# A nanobody against MORN repeat-containing protein 3

The target was MORN repeat-containing protein 3, from a chordate. Its site lay mostly across β-strands, where aromatic and aliphatic side chains sat among charged ones.

Target sequence: MPYVKRPPTAEPLVKLWDRKAQKYGLHHTVYSVNGDQYTGEWMDNKKHGKGKQVWKRAGIVYDGDWRCGKRDGFGTLSRMDPETKEYTRVYVGSWRNDKKEGAGSYFYSASAFYEGQWSGDERSGWGRMQYENGELYEGEWLRDKHHGEGLILLANGNRFVGTWSDGKKNGHGQLFFLDRGQLYEGFWVDDVAKCGSISDFGRETAVRPTVYPIPKVCLQDSQAVLMEAQAYFTEDEEKSAEITESVHKQYSP

Starting nanobody: EVQLLESGGGEVQPGGSLRLSCAASGFISRVSLMSWYRQAPGKQREWVSTIDGFGLAIYAESVKGRFTISRDNAKNTLYLQMSSLRAEDTAVYYCAKKRPGFSYRALGGASWGQGTLVTVKP

Backbone model:
Amino acid sequence: MPYVKRPPTAEPLVKLWDRKAQKYGLHHTVYSVNGDQYTGEWMDNKKHGKGKQVWKRAGIVYDGDWRCGKRDGFGTLSRMDPETKEYTRVYVGSWRNDKKEGAGSYFYSASAFYEGQWSGDERSGWGRMQYENGELYEGEWLRDKHHGEGLILLANGNRFVGTWSDGKKNGHGQLFFLDRGQLYEGFWVDDVAKCGSISDFGRETAVRPTVYPIPKVCLQDSQAVLMEAQAYFTEDEEKSAEITESVHKQYSP
Amino acid sequence: EVQLLESGGGEVQPGGSLRLSCAASGFISRVSLMSWYRQAPGKQREWVSTIDGFGLAIYAESVKGRFTISRDNAKNTLYLQMSSLRAEDTAVYYCAKKRPGFSYRALGGASWGQGTLVTVKP
């Protein structure tokens, strides 16, 4: 007998059992046809409270908070490693309406990760990114790109501190060449240094100092001089700005 | 804007030590350059030391080897440990936050504290 007529109540048995489980505080595993499963709390036949969701076909697990059937609150997303057949964390943090939101950590690999703010599944707000090549960015983010105030620390200890726009250096900045004992202070447009001054900085401790020190120049107001030159370049360089792909774009989730 | 408040100044004998503190009222990021300056009576304000949140610490030649700058990012606090103090170190000491890209050797681009007086008795 392939068909059994449902009772006049018209409610599916799965929905009825889920409502009873929520009413009595019972937790049971609910299986989908494709083998996905949920173990946890329910409210009004929607995932709610604490719960663990397995998406078997995708090899993904979520364990954390739910609201109205969506991931919302604190939770951990894990992915199956095809080599070890074990789940490893990919994201630990806050969620809102099934999207990464608020504070969270995302692990791209054993050596590459992001810690910071999220908005709508995008890195946005203050955050720290460790890159596979050993570089570190800490600063502001907008839509998965470096933005606002930020520092990038290179593996050799050289660093840039300044402002960023659309993932590129843009605005005031200081580039510390600690390996050769120099400091460049200048203005950038789309990762291109347009004007600035260079001076000795820590030559006595540099690994590869330049052959000759830079002659010291008495700067009465180096920032005023720099600002004047920057105004000039900003007017001229808007048409000639090059599109430069950030080396860090490859880590967008 | 972040407000800065220096403390720890006072009178000390030559060769003595003091530790200055600078408390910030708001968040100070690790990427911000934090500096100490000083101003002796009748003189221009001069740079003393600068630190970032990643281990860069630099000093004016007049204080190198005697002063140590440090910061506690969790406490939003900047420190200056002064030792082997001399009469010429007598000044009002100022804490400053520098905007990115502004030279630490210049006075521009800084948010200033109110200062704390250090007096080294002759």

Every structure and outcome here was predicted by computer, and none was tested experimentally. Numbering is sequential along each chain, not by an antibody scheme. Each candidate was built on, and compared with, the current lead, initially the starting nanobody.

## CDR3 and the strands beneath it

The first candidate carried F102G. The binder's Phe102 had rested against the target's Gln223 and hydrogen-bonded through its backbone to Gln174. Predicted affinity decreased. No reliable pose emerged; glycine could still offer the backbone bond, so lost bulk or added flexibility may have been responsible.

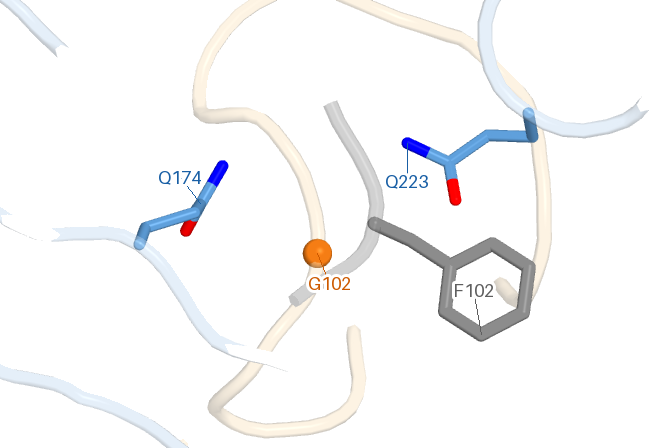
F102G laid onto the earlier pose, with the old side chain gray, the new residue orange, and target Gln174 and Gln223 blue. The close-ups each come from a single predicted structure, whose polar contacts are dashed; a bond that most other predictions lack is treated as absent in the text.

P100H and S103H came together. Pro100 had lain against target Glu149 and Gly162, while Ser103 hydrogen-bonded to target Glu185. This candidate ranked lower, and its placement was uncertain. Either histidine might have crowded the interface.

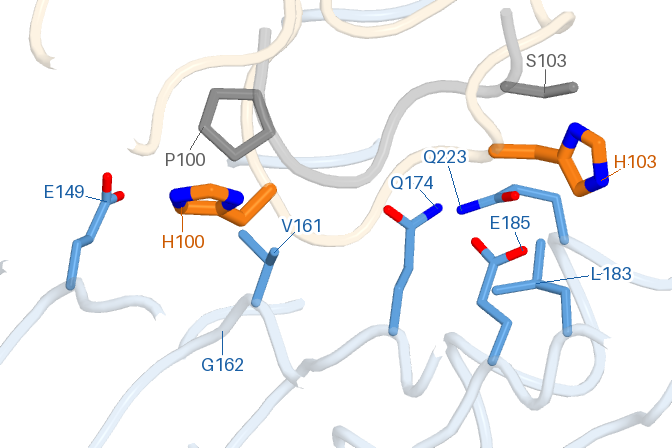
P100H and S103H, with target Glu149, Gly162 and Glu185.

## CDR1 and its neighboring loops

S29F and R30L altered CDR1, where Ser29 touched target Trp126, and Arg30 formed a salt bridge with target Glu138 near the like-charged Arg128. Predicted affinity was about unchanged, so neither substitution was kept. Phe29 found no consistent partner, Leu30 leaned on Glu138, and the pose shifted. Binder Ile28 and Leu33 gained contacts while Val31, Phe54 and Leu56 lost some, perhaps an even trade.

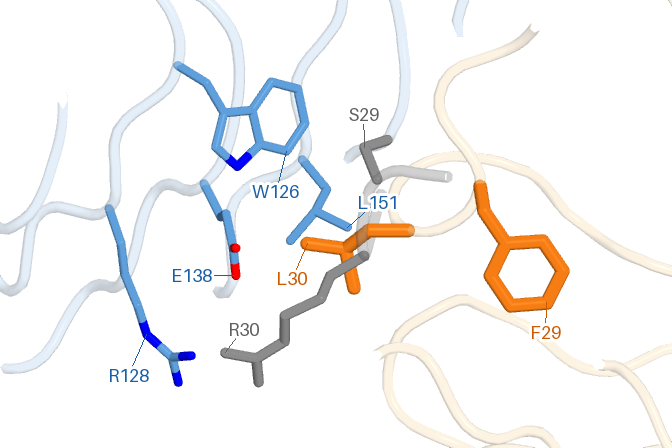
S29F and R30L, with target Trp126, Arg128 and Glu138.

R30D with P100K reversed the charge facing target Glu138 and replaced the proline beside target Glu149. The pair was predicted to weaken binding and gave no dependable pose. Aspartate may have repelled Glu138, or lysine may have fitted poorly.

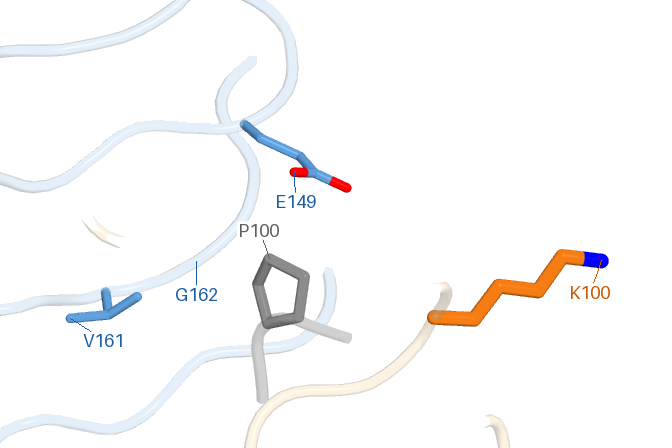
P100K laid onto the earlier pose, with target Glu149, Val161 and Gly162.

R30K preserved the charge facing Glu138, while F54M replaced a CDR2 ring lying against target Leu136, Glu138 and Leu151. The result was a predicted loss, with contacts unresolved. Lysine's shorter reach and the missing ring were both plausible causes.

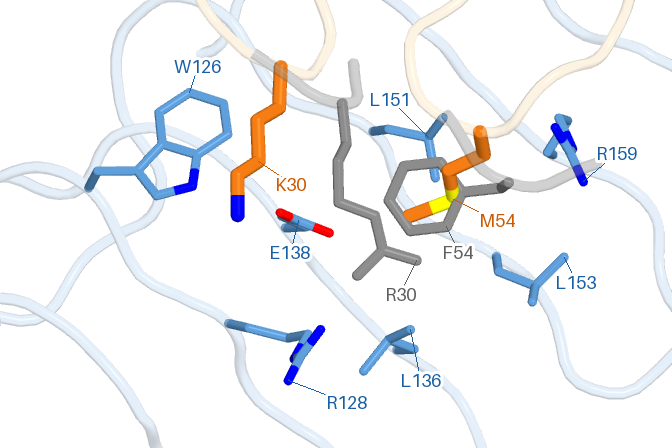
R30K and F54M, with target Arg128, Leu136, Glu138 and Leu151.

R30E and F102H changed the binder's partners for target Glu138 and Gln223, respectively. Together they were expected to reduce affinity. The nanobody could not be placed confidently, so charge repulsion and a more polar ring remained only possible explanations.

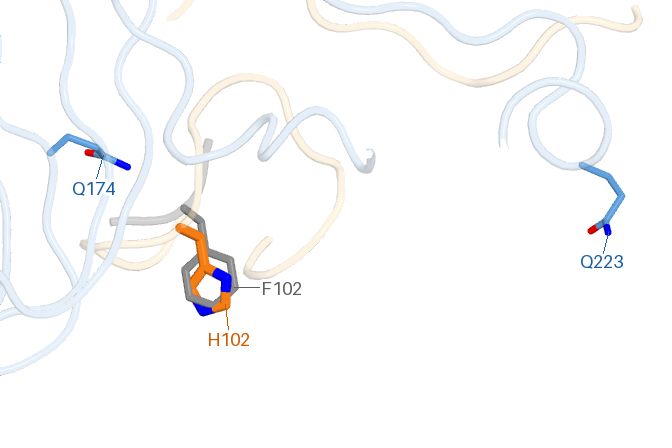
F102H, with target Gln174 and Gln223.

## Where CDR2 and CDR3 met the sheet

G101L added a side chain to a CDR3 glycine that had only grazed target Val161, His172, Gly173 and Gln174. The candidate ranked lower, without a settled pose. The loop probably needed glycine's small size or its backbone freedom.

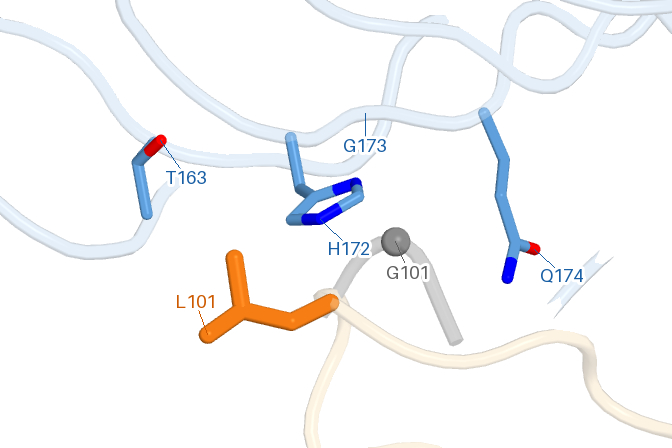
G101L, with target His172, Gly173 and Gln174.

F54L, on its own, removed the binder's ring from target Leu136, Glu138 and Leu151. Predicted affinity decreased. New contacts could not be assigned, but hydrophobic character alone seemed insufficient here.

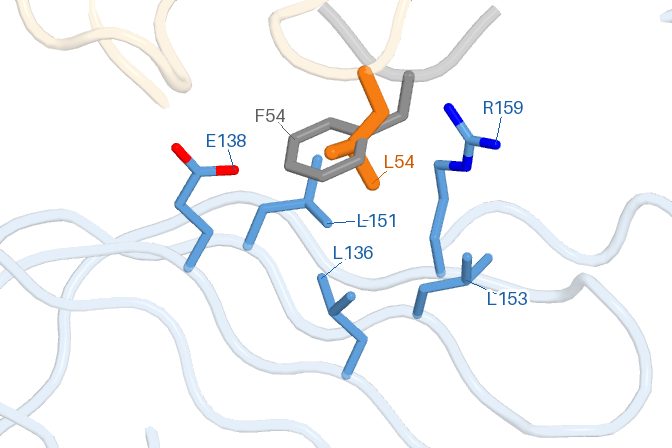
F54L, with target Leu136, Glu138 and Leu151.

F54I offered the same patch a β-branched side chain in place of the ring. It was predicted to weaken binding and left the pose in doubt. Taken with leucine and methionine, it suggested that a flat aromatic face covered this surface better.

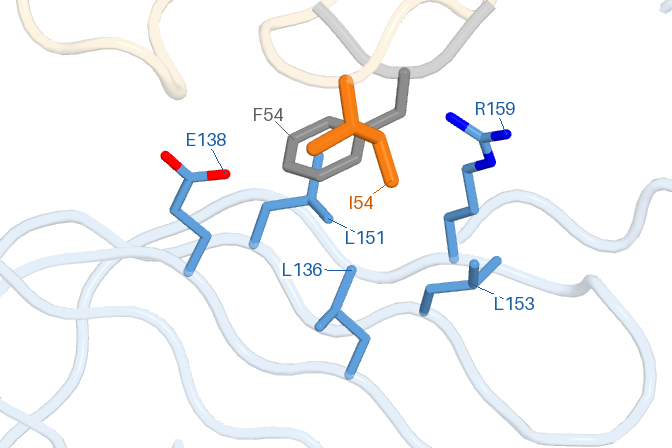
F54I, with target Leu136, Glu138 and Leu151.

P100V exchanged the proline against target Glu149 and Gly162 for valine. Predicted affinity increased, and this candidate became the current lead. Val100 kept both contacts and also reached target Val161. A compact hydrophobic group, free of proline's backbone constraint, may have settled more closely onto the sheet.

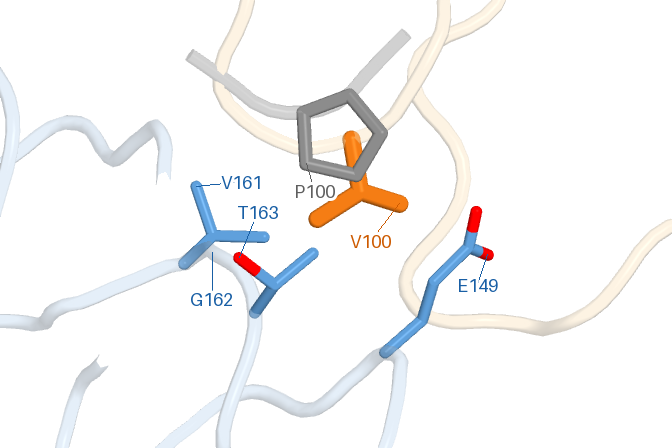
P100V, with target Glu149, Val161 and Gly162.

## The periphery and the center

Farther along CDR3, G109V replaced a glycine that had no lasting contact with the target. A large predicted loss followed, with no trustworthy pose. Contacts did not explain it; the loop's shape may have depended on glycine.

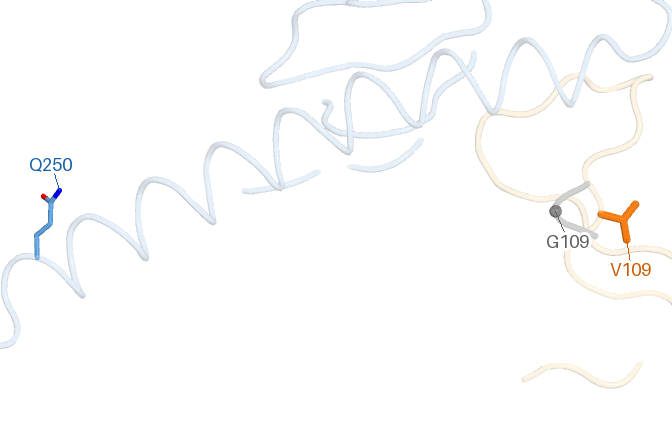
G109V, with target Gln250.

In CDR1, L33F enlarged a leucine that had merely brushed target Gln174. The substitution was expected to enhance affinity, and it joined Val100 in the current lead. Phe33 pressed against target Val161 and Phe176, while Val100 gave up its Val161 contact. The ring apparently reached a hydrophobic patch that leucine had left underused.

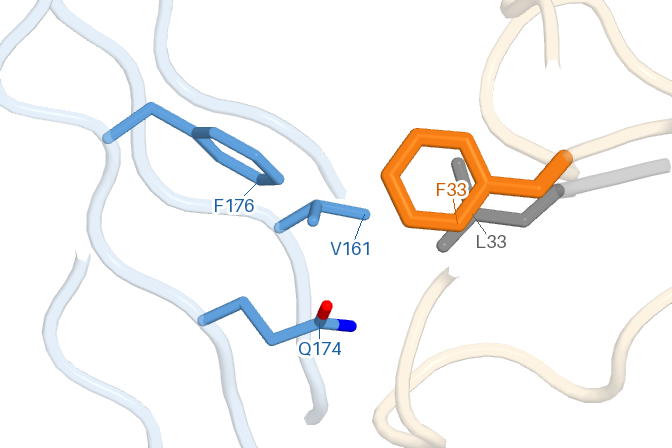
L33F, with target Val161, Gln174 and Phe176.

D52L removed the CDR2 aspartate that formed a salt bridge with target Arg159. This candidate ranked far lower, and its binding geometry was unclear. Leucine, similar in shape but uncharged, probably left the arginine without a partner inside the interface.

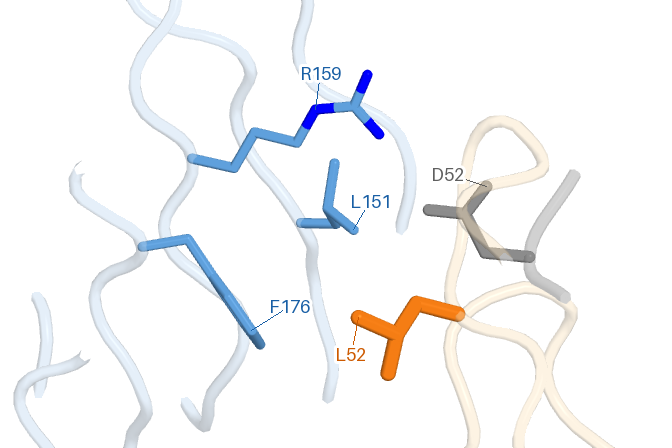
D52L, with target Leu151, Arg159 and Phe176.

V100Y put a large ring where valine had touched target Glu149 and Gly162. Predicted affinity decreased sharply. No convincing pose remained, but crowding would fit both this result and the earlier pairs containing histidine or lysine here.

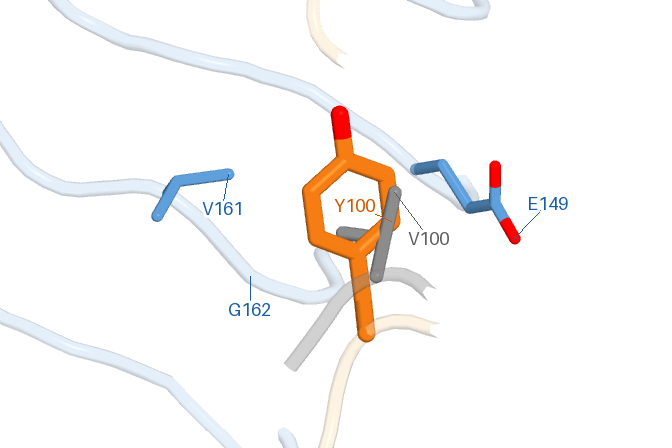
V100Y laid onto the earlier pose, with target Glu149, Val161 and Gly162.

## Around the target's Trp126 and Glu138

S29K lengthened the serine beside target Trp126. The ranking hardly moved, and serine was retained. Lys29 kept the tryptophan contact and added a salt bridge to target Glu149; elsewhere, binder Val100 regained target Val161, and binder Leu56 lost target Leu178. The new bridge may have barely repaid the cost of ordering and desolvating a lysine.

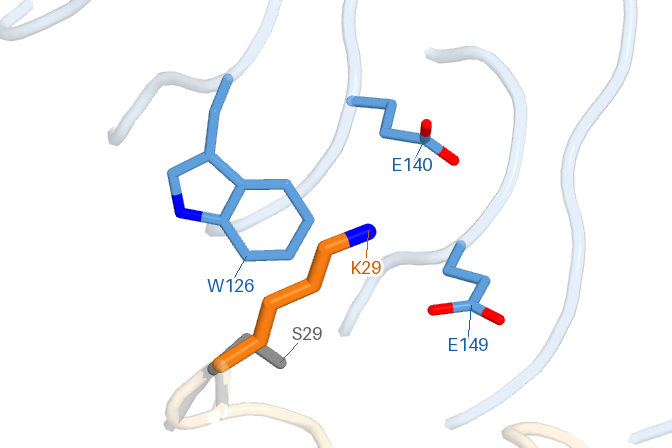
S29K, with target Trp126, Glu140 and Glu149.

R30Q neutralized the arginine that paired with target Glu138 near Arg128. It was predicted to weaken binding. Gln30 only skimmed those residues, suggesting that the attraction had outweighed the repulsion. Leucine had been tolerated here, but alongside another substitution and in a shifted pose that may have compensated.

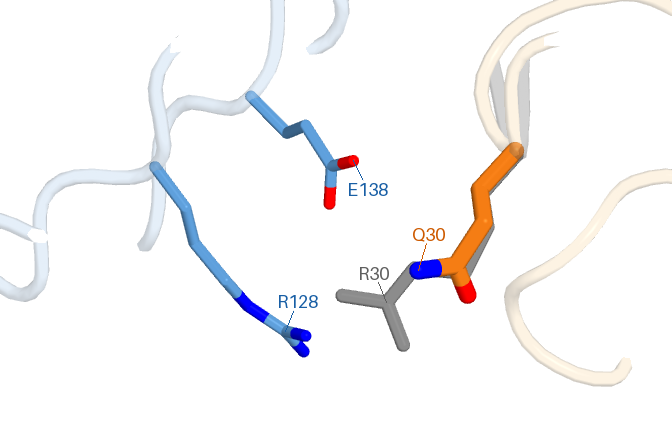
R30Q, with target Arg128 and Glu138.

F54Y was combined with F102L. In the current lead, Phe54 lay against target Leu136, Glu138, Leu151 and Leu153, and Phe102 made its backbone bond to target Gln174. The pair brought a predicted gain, and both were kept. Tyr54 stayed on the leucines and hydrogen-bonded to Glu138, while Leu102 preserved the backbone bond and met target His172. Tyrosine seemed suited to a hydrophobic patch with an acidic edge, though either substitution could have supplied the gain.

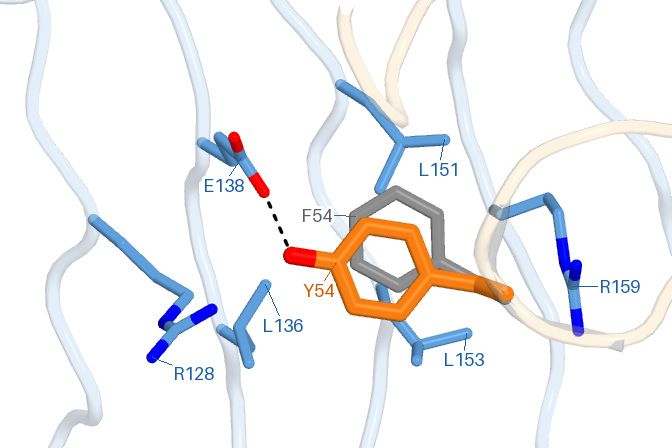
F54Y, with target Leu136, Glu138, Leu151 and Leu153.

## The whole interface

The best design carried L33F, F54Y, P100V and F102L. It ranked far higher than the start, and its interface was predicted with confidence.

Final sequence: EVQLLESGGGEVQPGGSLRLSCAASGFISRVSFMSWYRQAPGKQREWVSTIDGYGLAIYAESVKGRFTISRDNAKNTLYLQMSSLRAEDTAVYYCAKKRVGLSYRALGGASWGQGTLVTVKP

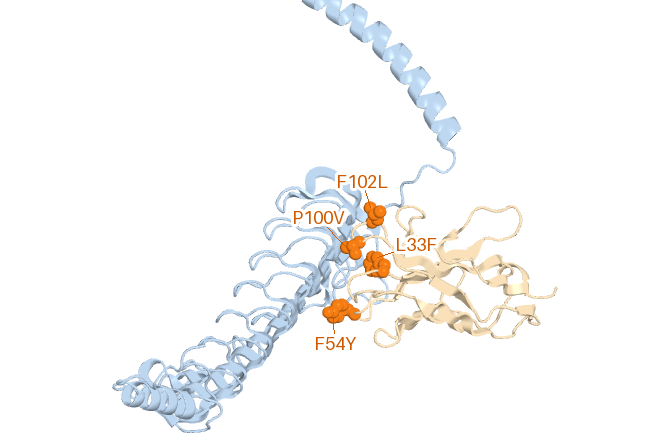
The final complex, with the target pale blue, the binder pale orange, and side chains differing from the start as orange spheres.

What did this target want from a binder? The predictions favored aromatic rings over its hydrophobic strands: phenylalanine at binder position 33 against Val161 and Phe176, and a ring at 54 over the leucines, with tyrosine also reaching Glu138. They favored aspartate at 52 opposite target Arg159, compact valine at 100, and a hydrophobic side chain at 102. Arginine ranked above glutamine at 30, although its salt bridge was absent from the final model.

Other binder residues completed the modelled interface without being tested individually: Val31, Leu56, Ile58 and Tyr104 supplied packing, while Ser103 and the framework's Lys64 paired with target Glu185 and Glu204, respectively. Position 29 was tolerant. The predictions argued against aliphatic replacements at 54, losing the acid at 52, bulk at 100, glycine at 102, and large hydrophobic side chains in place of the glycines at 101 and 109.